Interviewer: The target is a bacterial DNA-deoxyinosine glycosylase, a DNA repair enzyme, and the binder is a 63-residue minibinder.

Target sequence: MAEPLRSFAPLLPPGTPSPNSARILVLGSMPGRTSLDAQQYYAHPRNAFWPIVAAHCGIDPASDYPTRVQAVLDAGIALWDVLAQCRRPGSLDSAIELAEAQPNAIAELLDAHPTITRVCCNGAEAARLYRRFGLPGAPRVELIQLPSTSPAHAGMPLAEKMRRWHAALV

Starting binder: DKDEEIKKEFLYEAEELVKYFGELLSKEKDEKEYEKTARIFIWVLESLTSVLISKLNGESLEQ

Predicted starting complex, target first:
């Protein structure tokens, strides 16, 4: 039986709370295999997350991962995932086994970071899990479901994903 | 034909990206911001192309 997957620590601006504290929390469901292997958020080269947020965050395409992370944090965007631990026999959200899934302490993170007023779920599964675990919503935060950046997510043109992500991140 | 459907989707998506970035670039008057936006446009197209090649090769996609 395969070991359960474990997600990452959240990415937060330094000096939290501070004037540069996060205003938006972006949540995936559970990192994909490539991201887990690399220990980096959205590491799969075909994941659209980094291209989509680049214009908003001023990311130079030539920049390395630590530089991309700093640009996202400087834009007031924190990153995490809904699940701390789960079993997933494949690499897709649809394969996540919910019976033993354990959420991250998102309510506690939000309590510690009152400047976060918006939670953006990267994909439908992240949003569904967020609601399933009864995590905080209105009026504490505005909860927004965004189209998944996963290369497995088809049916919506990348330009439309970019429009929706940009609108949510302003 | 599955390959033809994949190619049609790619062309449609590429056209939408050209419209999106074309509008941004046509309005950008600052030379440094224009260059940065153009570089991001190319990066986004490369990402789309990588997905196309993966689909045509029958490769599994992941999140």
């Amino acid at each position: 039986m395969a070991e359960p997957l474990r997600s990452f620590a959240p990415l937060l601006p330094p000096g939290t709370p501070s004037p540069n504290s996060a205003r938006i929390l972006v949540l995936g469901s559970m990192p994909g295999r490539t991201s887990l292997d690399a220990q980096q958020y959205y590491a799969h080269p075909r994941n659209a997350f980094w291209p989509i947020v680049a214009a908003h965050c001023g990311i130079d395409p030539a920049s390395d991962y630590p530089t991309r992370v700093q640009a996202v944090l400087d834009a007031g965007i924190a990153l995490w995932d809904v699940l701390a631990q789960c079993r997933r026999p494949g690499s897709l959200d649809s394969a996540i086994e919910l019976a033993e899934a354990q959420p991250n302490a998102i309510a506690e993170l939000l309590d510690a970071h009152p400047t976060i007023t918006r939670v953006c779920c990267n994909g439908a599964e992240a949003a569904r899990l967020y609601r399933r675990f009864g995590l905080p919503g209105a009026p504490r935060v505005e909860l927004i479901q965004l189209p998944s950046t996963s290369p497995a997510h088809a049916g919506m043109p990348l330009a439309e994903k970019m429009r929706r992500w940009h609108a949510a991140l302003v | 034909d599955k390959d033809e459907e994949i190619k049609k989707e790619f062309l449609y998506e590429a056209e939408e990206l050209v419209k999106y970035f074309g509008e941004l670039l046509s309005k950008e008057k600052d030379e440094k911001e224009y260059e940065k936006t153009a570089r991001i446009f190319i990066w986004v197209l490369e990402s789309l192309t990588s997905v196309l090649i993966s689909k045509l090769n029958g490769e599994s996609l992941e999140q």

Which site does the binder cover?

Designer: Its two helices lie against a largely nonpolar patch that includes the target's P51, A54, L158 and M162. Its second helix runs past the target's R46, and its tail reaches the target loops carrying H44, D93 and P151. All structures here are predictions, and every effect on binding is computed from them rather than measured.

Interviewer: Each design is compared with the incumbent, the best so far. What does W43L/S50Y do to the starting binder?

Designer: Both positions are on the second helix. W43 rests against the target's W50, P51, A54, P61 and R68, and S50 against its R46. Predicted binding is weaker, with no reliable pose. Leucine may cover too little of the tryptophan's patch, though the bulky tyrosine could also contribute.

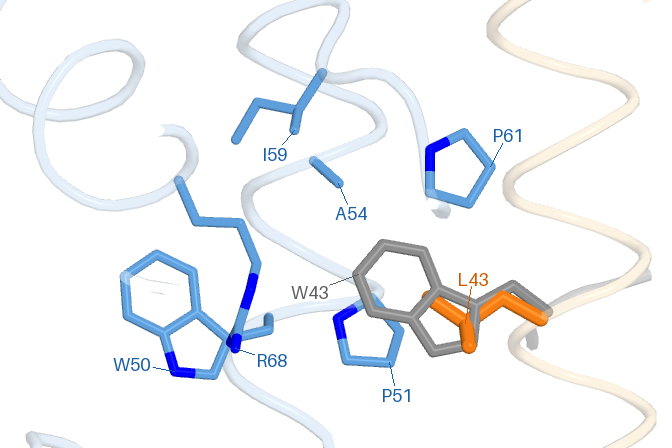
W43L amid target W50, P51, A54 and R68, with the old side chain gray, the new one orange and target residues blue. The close-ups each come from a single predicted structure, whose polar contacts are dashed; the description keeps to bonds found in a majority of the models.

Interviewer: What about R39F/E62M?

Designer: R39, on the second helix, touches the target's P61. In the tail, E62 hydrogen-bonds to target R33, T34 and S150 and leans on H44. The modelled interface deteriorates sharply, and the binder's placement becomes uncertain. Both edits remove a charge, and their effects cannot be separated.

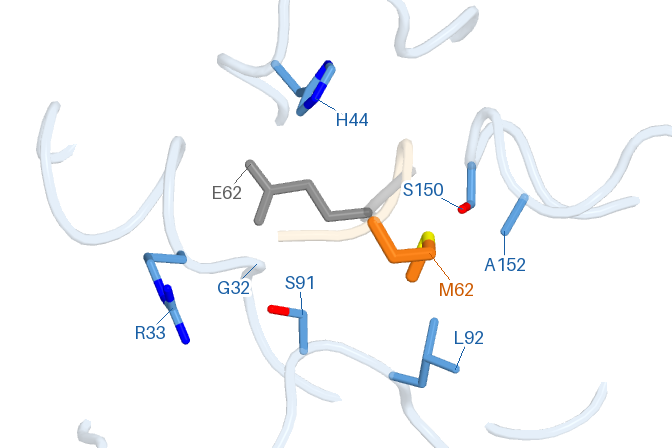
E62M near target R33, H44 and S150.

Interviewer: And L61F, in the tail?

Designer: L61 sits against the target's P151 and A152. Predicted binding is essentially unchanged, so leucine stays. Phenylalanine meets the same pair, while the binder's Q63 loses a hydrogen bond to the backbone of target D93. A larger nonpolar group apparently fits without adding anything.

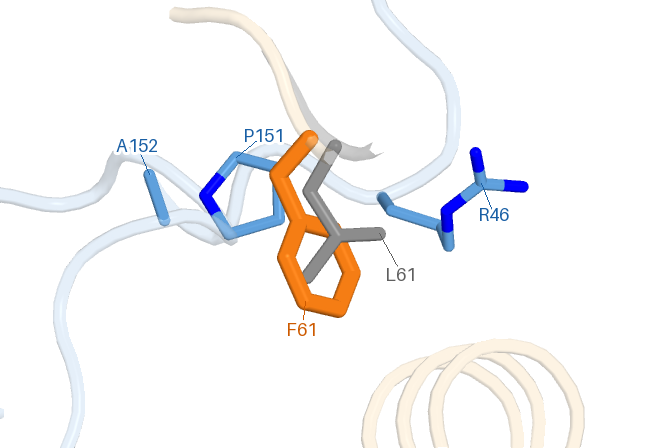
L61F beside target R46, P151 and A152.

Interviewer: How does Y20N/L61V fare?

Designer: Y20, on the first helix, lies against target M162 and R163, and L61 against target P151 and A152. This is a far poorer predicted binder, without a dependable pose. Both replacements are smaller, so lost packing at either site is plausible.

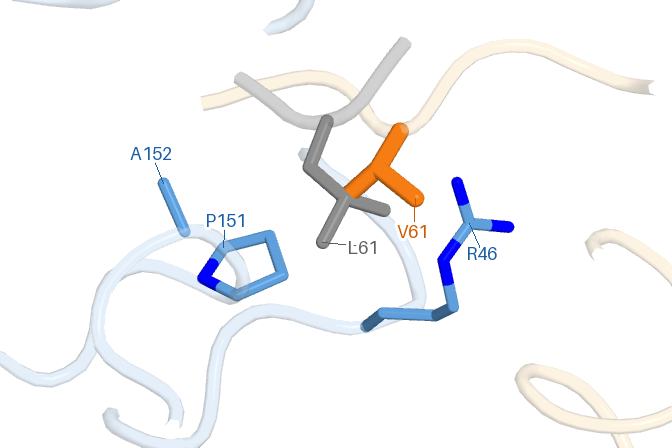
L61V with target R46, P151 and A152.

Interviewer: What happens with Q63D?

Designer: Q63, the binder's last residue, hydrogen-bonds to target D93 and S150. The modelled interface improves, making this the incumbent. Aspartate touches target L92 and D93, with hydrogen bonds to the backbones of S91 and D93. Elsewhere, the target's R46 gains a hydrogen bond from binder S50 and a salt bridge from binder E59. A repositioned tail may outweigh the cost of putting two negative charges close together.

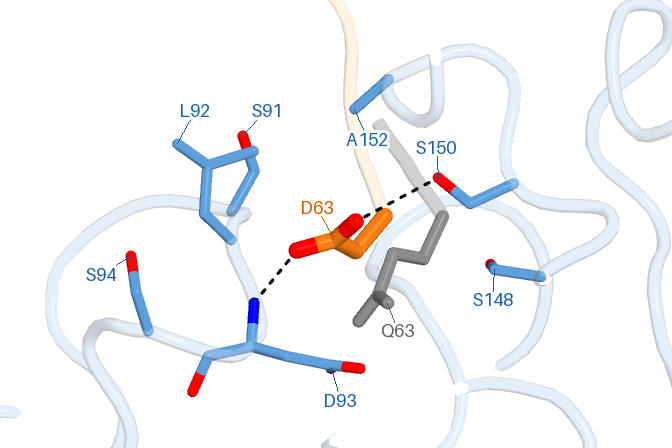
Q63D among target S91, L92, D93 and S150.

Interviewer: With D63 in place, what does F21Y do?

Designer: F21, on the first helix, contacts the target's M162. Predicted binding is much weaker, and no trustworthy pose emerges. Tyrosine adds only a hydroxyl, which suggests that this spot lacks either the room or a hydrogen-bonding partner for it.

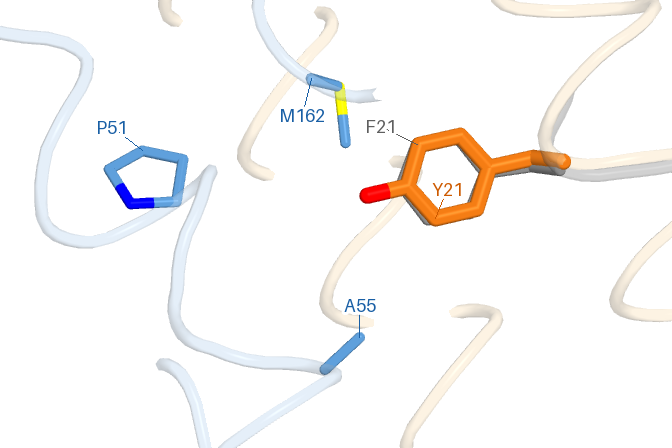
F21Y near target P51, A55 and M162.

Interviewer: And E62S?

Designer: In the incumbent, E62 hydrogen-bonds to target R33 and T34, touches H44, and bonds through its backbone to S150 and A152. Predicted binding stays about level, and glutamate is retained. Serine only grazes target H44, and the bonds from binder S50 and E59 to target R46 disappear. The contacts do not explain why these losses cost so little.

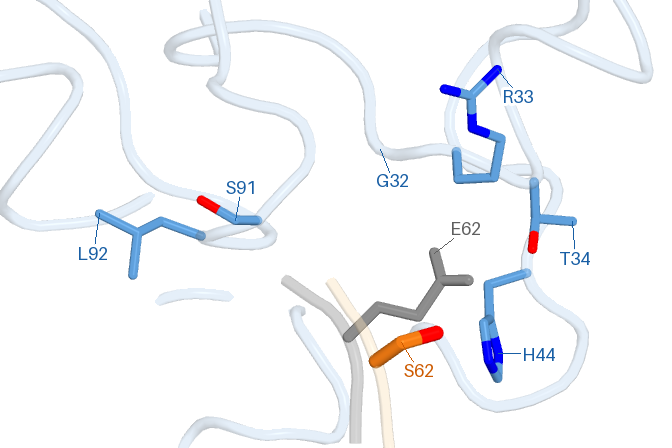
E62S beside target R33, T34 and H44.

Interviewer: What about Y12R/L17I, both on the first helix?

Designer: Y12 just brushes the target's P157, while L17 rests on its L158 and A159. The design is a poorer predicted binder. Isoleucine keeps leucine's partners, but arginine finds no lasting contact. Binder E16 gains a salt bridge to target R163, while binder S50 and E59 lose their bonds to target R46. Those bonds also vanish with E62S at little cost, so altered packing of the first helix may matter more.

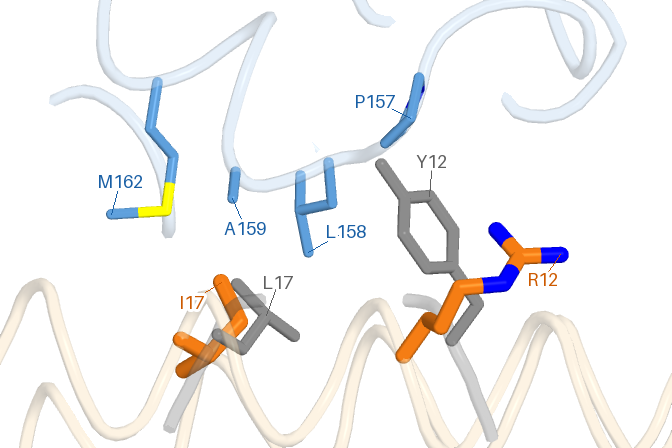
Y12R and L17I along target P157, L158 and A159.

Interviewer: What comes of S47G?

Designer: S47, on the second helix, makes only glancing contact with target R46 and P51. The modelled interface deteriorates severely, leaving no convincing pose. Such light contacts hardly account for that. Glycine makes a backbone more flexible and may destabilize the helix.

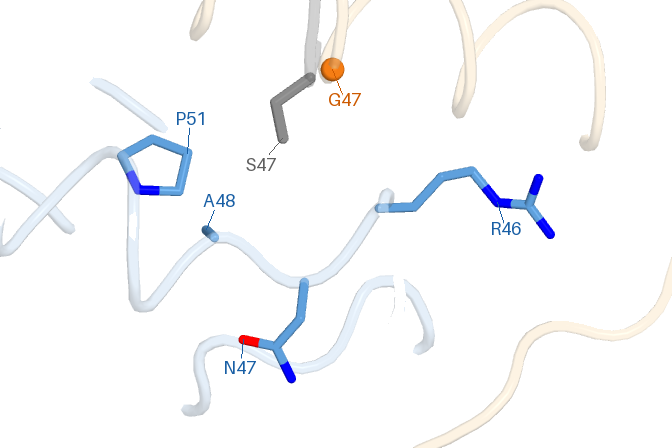
S47G near target R46, N47 and P51.

Interviewer: And L17W/E62Y?

Designer: L17 meets target L158 and A159, and E62 lies among the target loops around T34 and H44. Predicted binding is far weaker, and the binder cannot be placed reliably. Since serine is tolerated at position 62, crowding by one or both aromatic groups seems likelier than a need for glutamate.

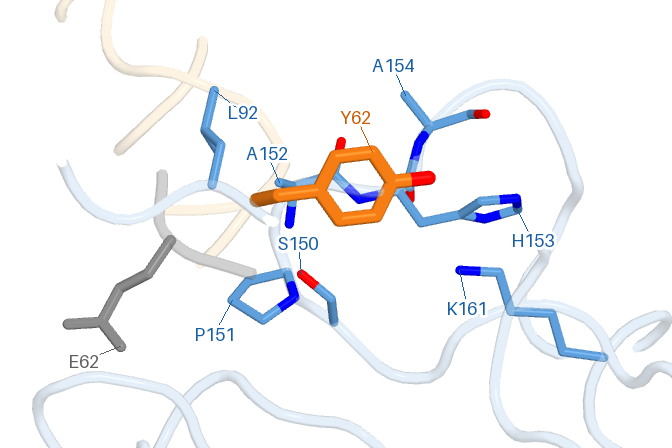
E62Y laid onto the earlier design's pose, near target S150, P151 and A152.

Interviewer: How does V44N/L61D compare?

Designer: V44, on the second helix, nestles against target P51, L158 and M162, while L61 covers target P151 and A152. The result is a much poorer predicted binder with an unresolved pose. Each edit puts a polar group against nonpolar surface, where it would probably shed water without compensation. Either could be responsible.

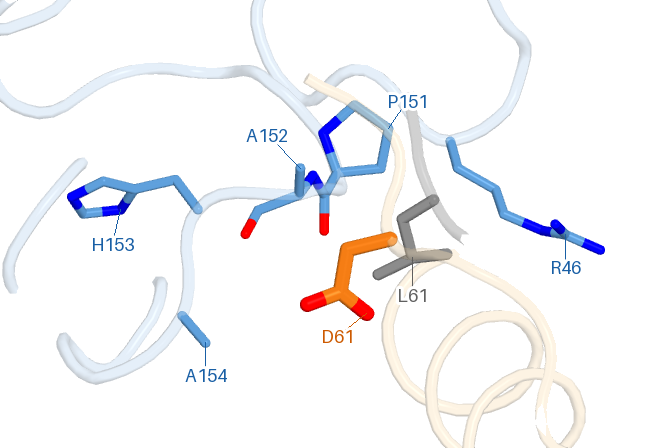
L61D laid onto the earlier design's pose, near target R46, P151 and A152.

Interviewer: What does W43M do by itself?

Designer: W43 still spans the target's W50, P51, A54, P61 and R68. Predicted binding weakens greatly, and no clear pose remains. Methionine is nonpolar too, so the position probably needs the broad, rigid surface of tryptophan. That also fits the earlier design containing W43L.

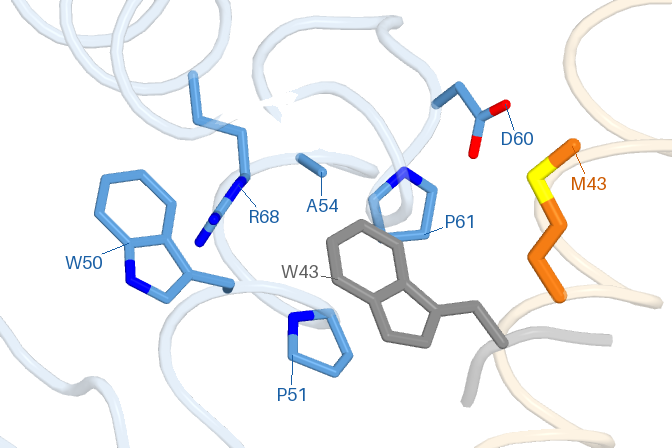
W43M amid target W50, P51, A54, P61 and R68.

Interviewer: And T37Y?

Designer: T37, on the second helix, has no consistent contact with the target. Predicted binding is stronger, and Y37 joins D63 in the incumbent. Tyrosine reaches target A55 and G58, and binder E16 gains a salt bridge to target R163. The ring likely extends the interface over surface that threonine is too short to reach.

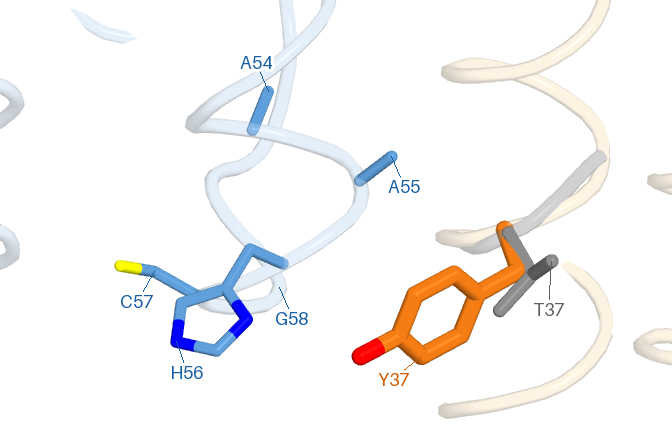
T37Y beside target A55, H56 and G58.

Interviewer: What follows from E13N/V44A?

Designer: E13, on the first helix, touches target P157 and hydrogen-bonds to the backbone of L158. V44 contacts target P51, L158 and M162. This is a better predicted binder, so both edits carry forward. Asparagine preserves glutamate's contacts, alanine only skims valine's partners, and binder L48 now rests on target L158. The shorter side chains may let the helices settle differently, but neither edit can take the credit alone.

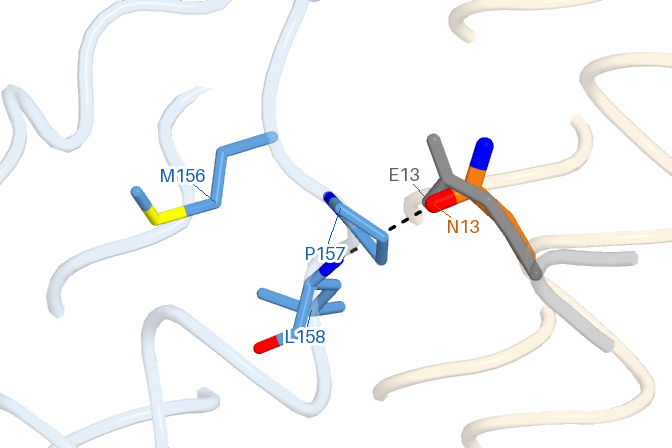
E13N near target M156, P157 and L158.

Interviewer: What about A44E?

Designer: A44 lightly contacts target P51, L158 and M162. The modelled interface deteriorates drastically, with no credible pose. Glutamate would probably bury both extra bulk and an unpaired charge in a nonpolar recess.

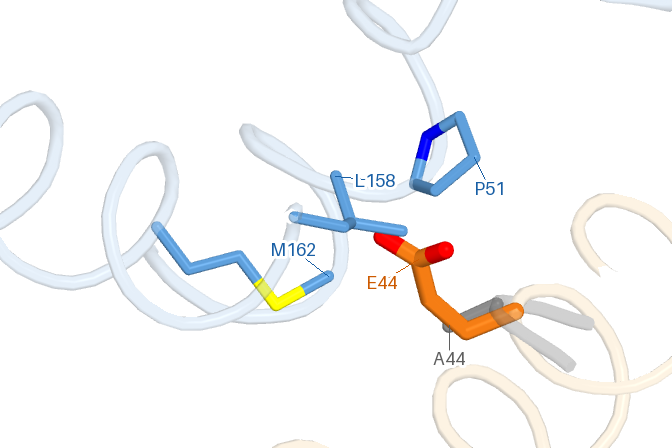
A44E laid onto the earlier design's pose, among target P51, L158 and M162.

Interviewer: And L61D/D63Q?

Designer: L61 lies on target P151 and A152, while D63 touches target L92 and hydrogen-bonds to S91, D93 and S150. Predicted binding is much weaker, and the arrangement is uncertain. Glutamine is compatible with a defined pose in the starting binder, so suspicion falls mainly on the charge at position 61, although L61D never appears alone.

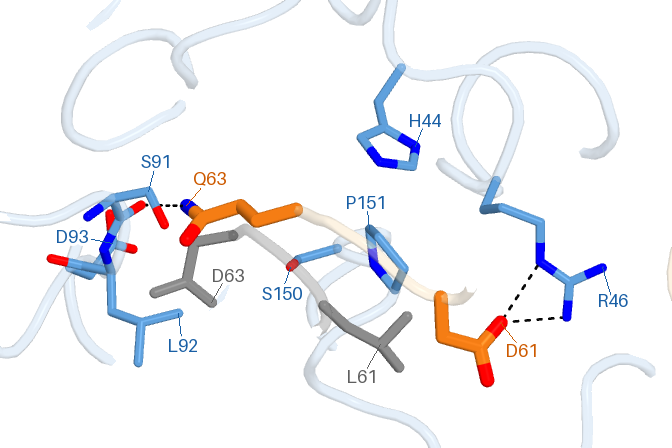
L61D and D63Q with target R46, S91, D93 and P151.

Interviewer: How does A44L/S47D turn out?

Designer: Both old residues make faint contacts, A44 with target P51, L158 and M162, and S47 with target R46 and P51. The design is a far poorer predicted binder and lacks a reliable pose. Leucine may overfill the recess, or aspartate may be poorly accommodated beside the proline. Light contact need not mean spare room.

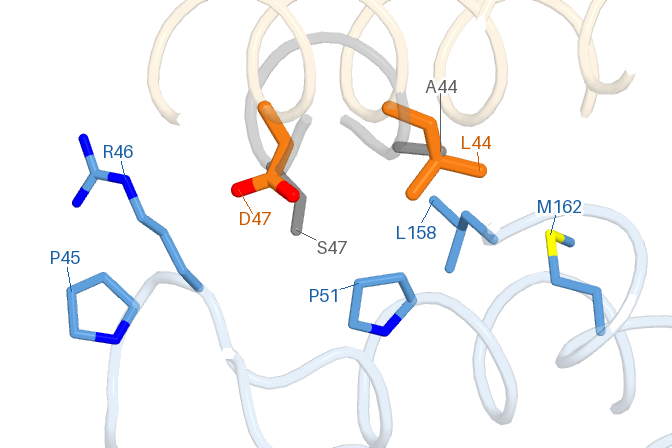
A44L and S47D near target R46, P51, L158 and M162.

Interviewer: What does L52Y/D63K do?

Designer: L52, on the second helix, has no stable target contact, and D63 engages target S91, L92, D93 and S150. The modelled interface improves, and both edits are kept. Tyrosine grazes target A154. Lysine hydrogen-bonds to the backbone of target M30 and lies against G32 and D93, while binder L48 loses its contact with target L158. Relief of charge repulsion near D93 is a plausible reason, but the tyrosine may contribute too.

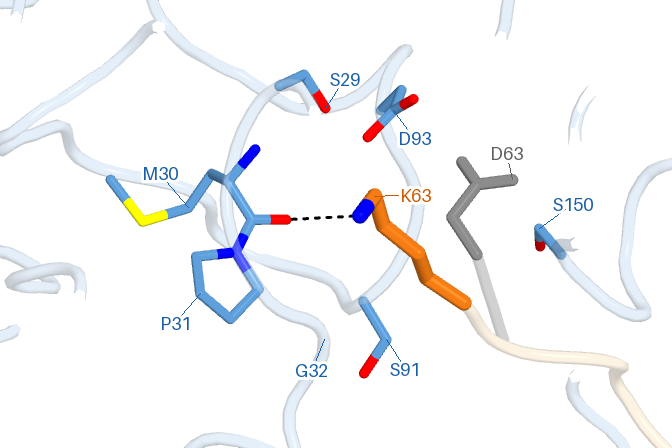
D63K among target M30, G32 and D93.

Interviewer: Which design is best overall?

Designer: That last one, carrying E13N/T37Y/V44A/L52Y/Q63K relative to the start. It is a far better predicted binder than the starting design, and its interface is modelled with confidence.

Final binder: DKDEEIKKEFLYNAEELVKYFGELLSKEKDEKEYEKYARIFIWALESLTSVYISKLNGESLEK

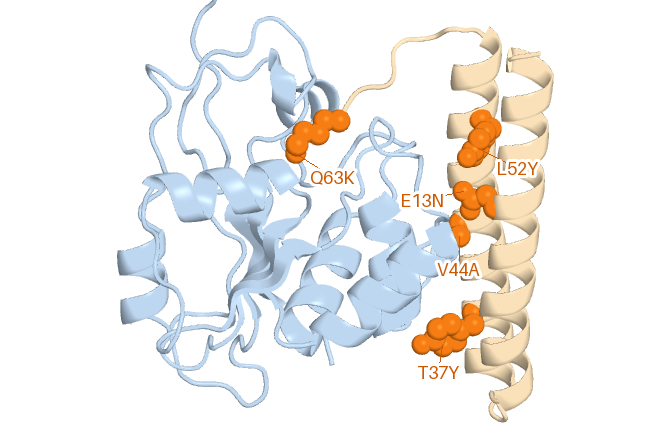
The whole final complex, with the target pale blue, the binder pale orange and side chains that differ from the start as orange spheres.

Interviewer: So what does this target want from a binder?

Designer: The predictions favor a closely fitted nonpolar face. On the binder, W43 and I40 cover the region around target A54 and P61, with Y37 extending the edge. Binder L17, Y20 and F21 meet the helix bearing target M162, and N13 supplies a hydrogen bond to the backbone of target L158. Binder position 44 suits a small nonpolar residue, and position 47 favors serine over glycine.

Further along, binder S50, V51, S54 and the acidic E59 surround the target's R46. In the tail, position 61 suits leucine or phenylalanine, and position 62 accepts glutamate or serine. At position 63, aspartate outperforms glutamine, and the best design has lysine together with Y52.

The predictions argue most directly against replacing W43 with a smaller side chain, adding a hydroxyl to F21, or putting glutamate at 44 or glycine at 47. Aspartate at 61 and leucine or asparagine at 44 also look unfavorable, though that evidence comes only from paired edits.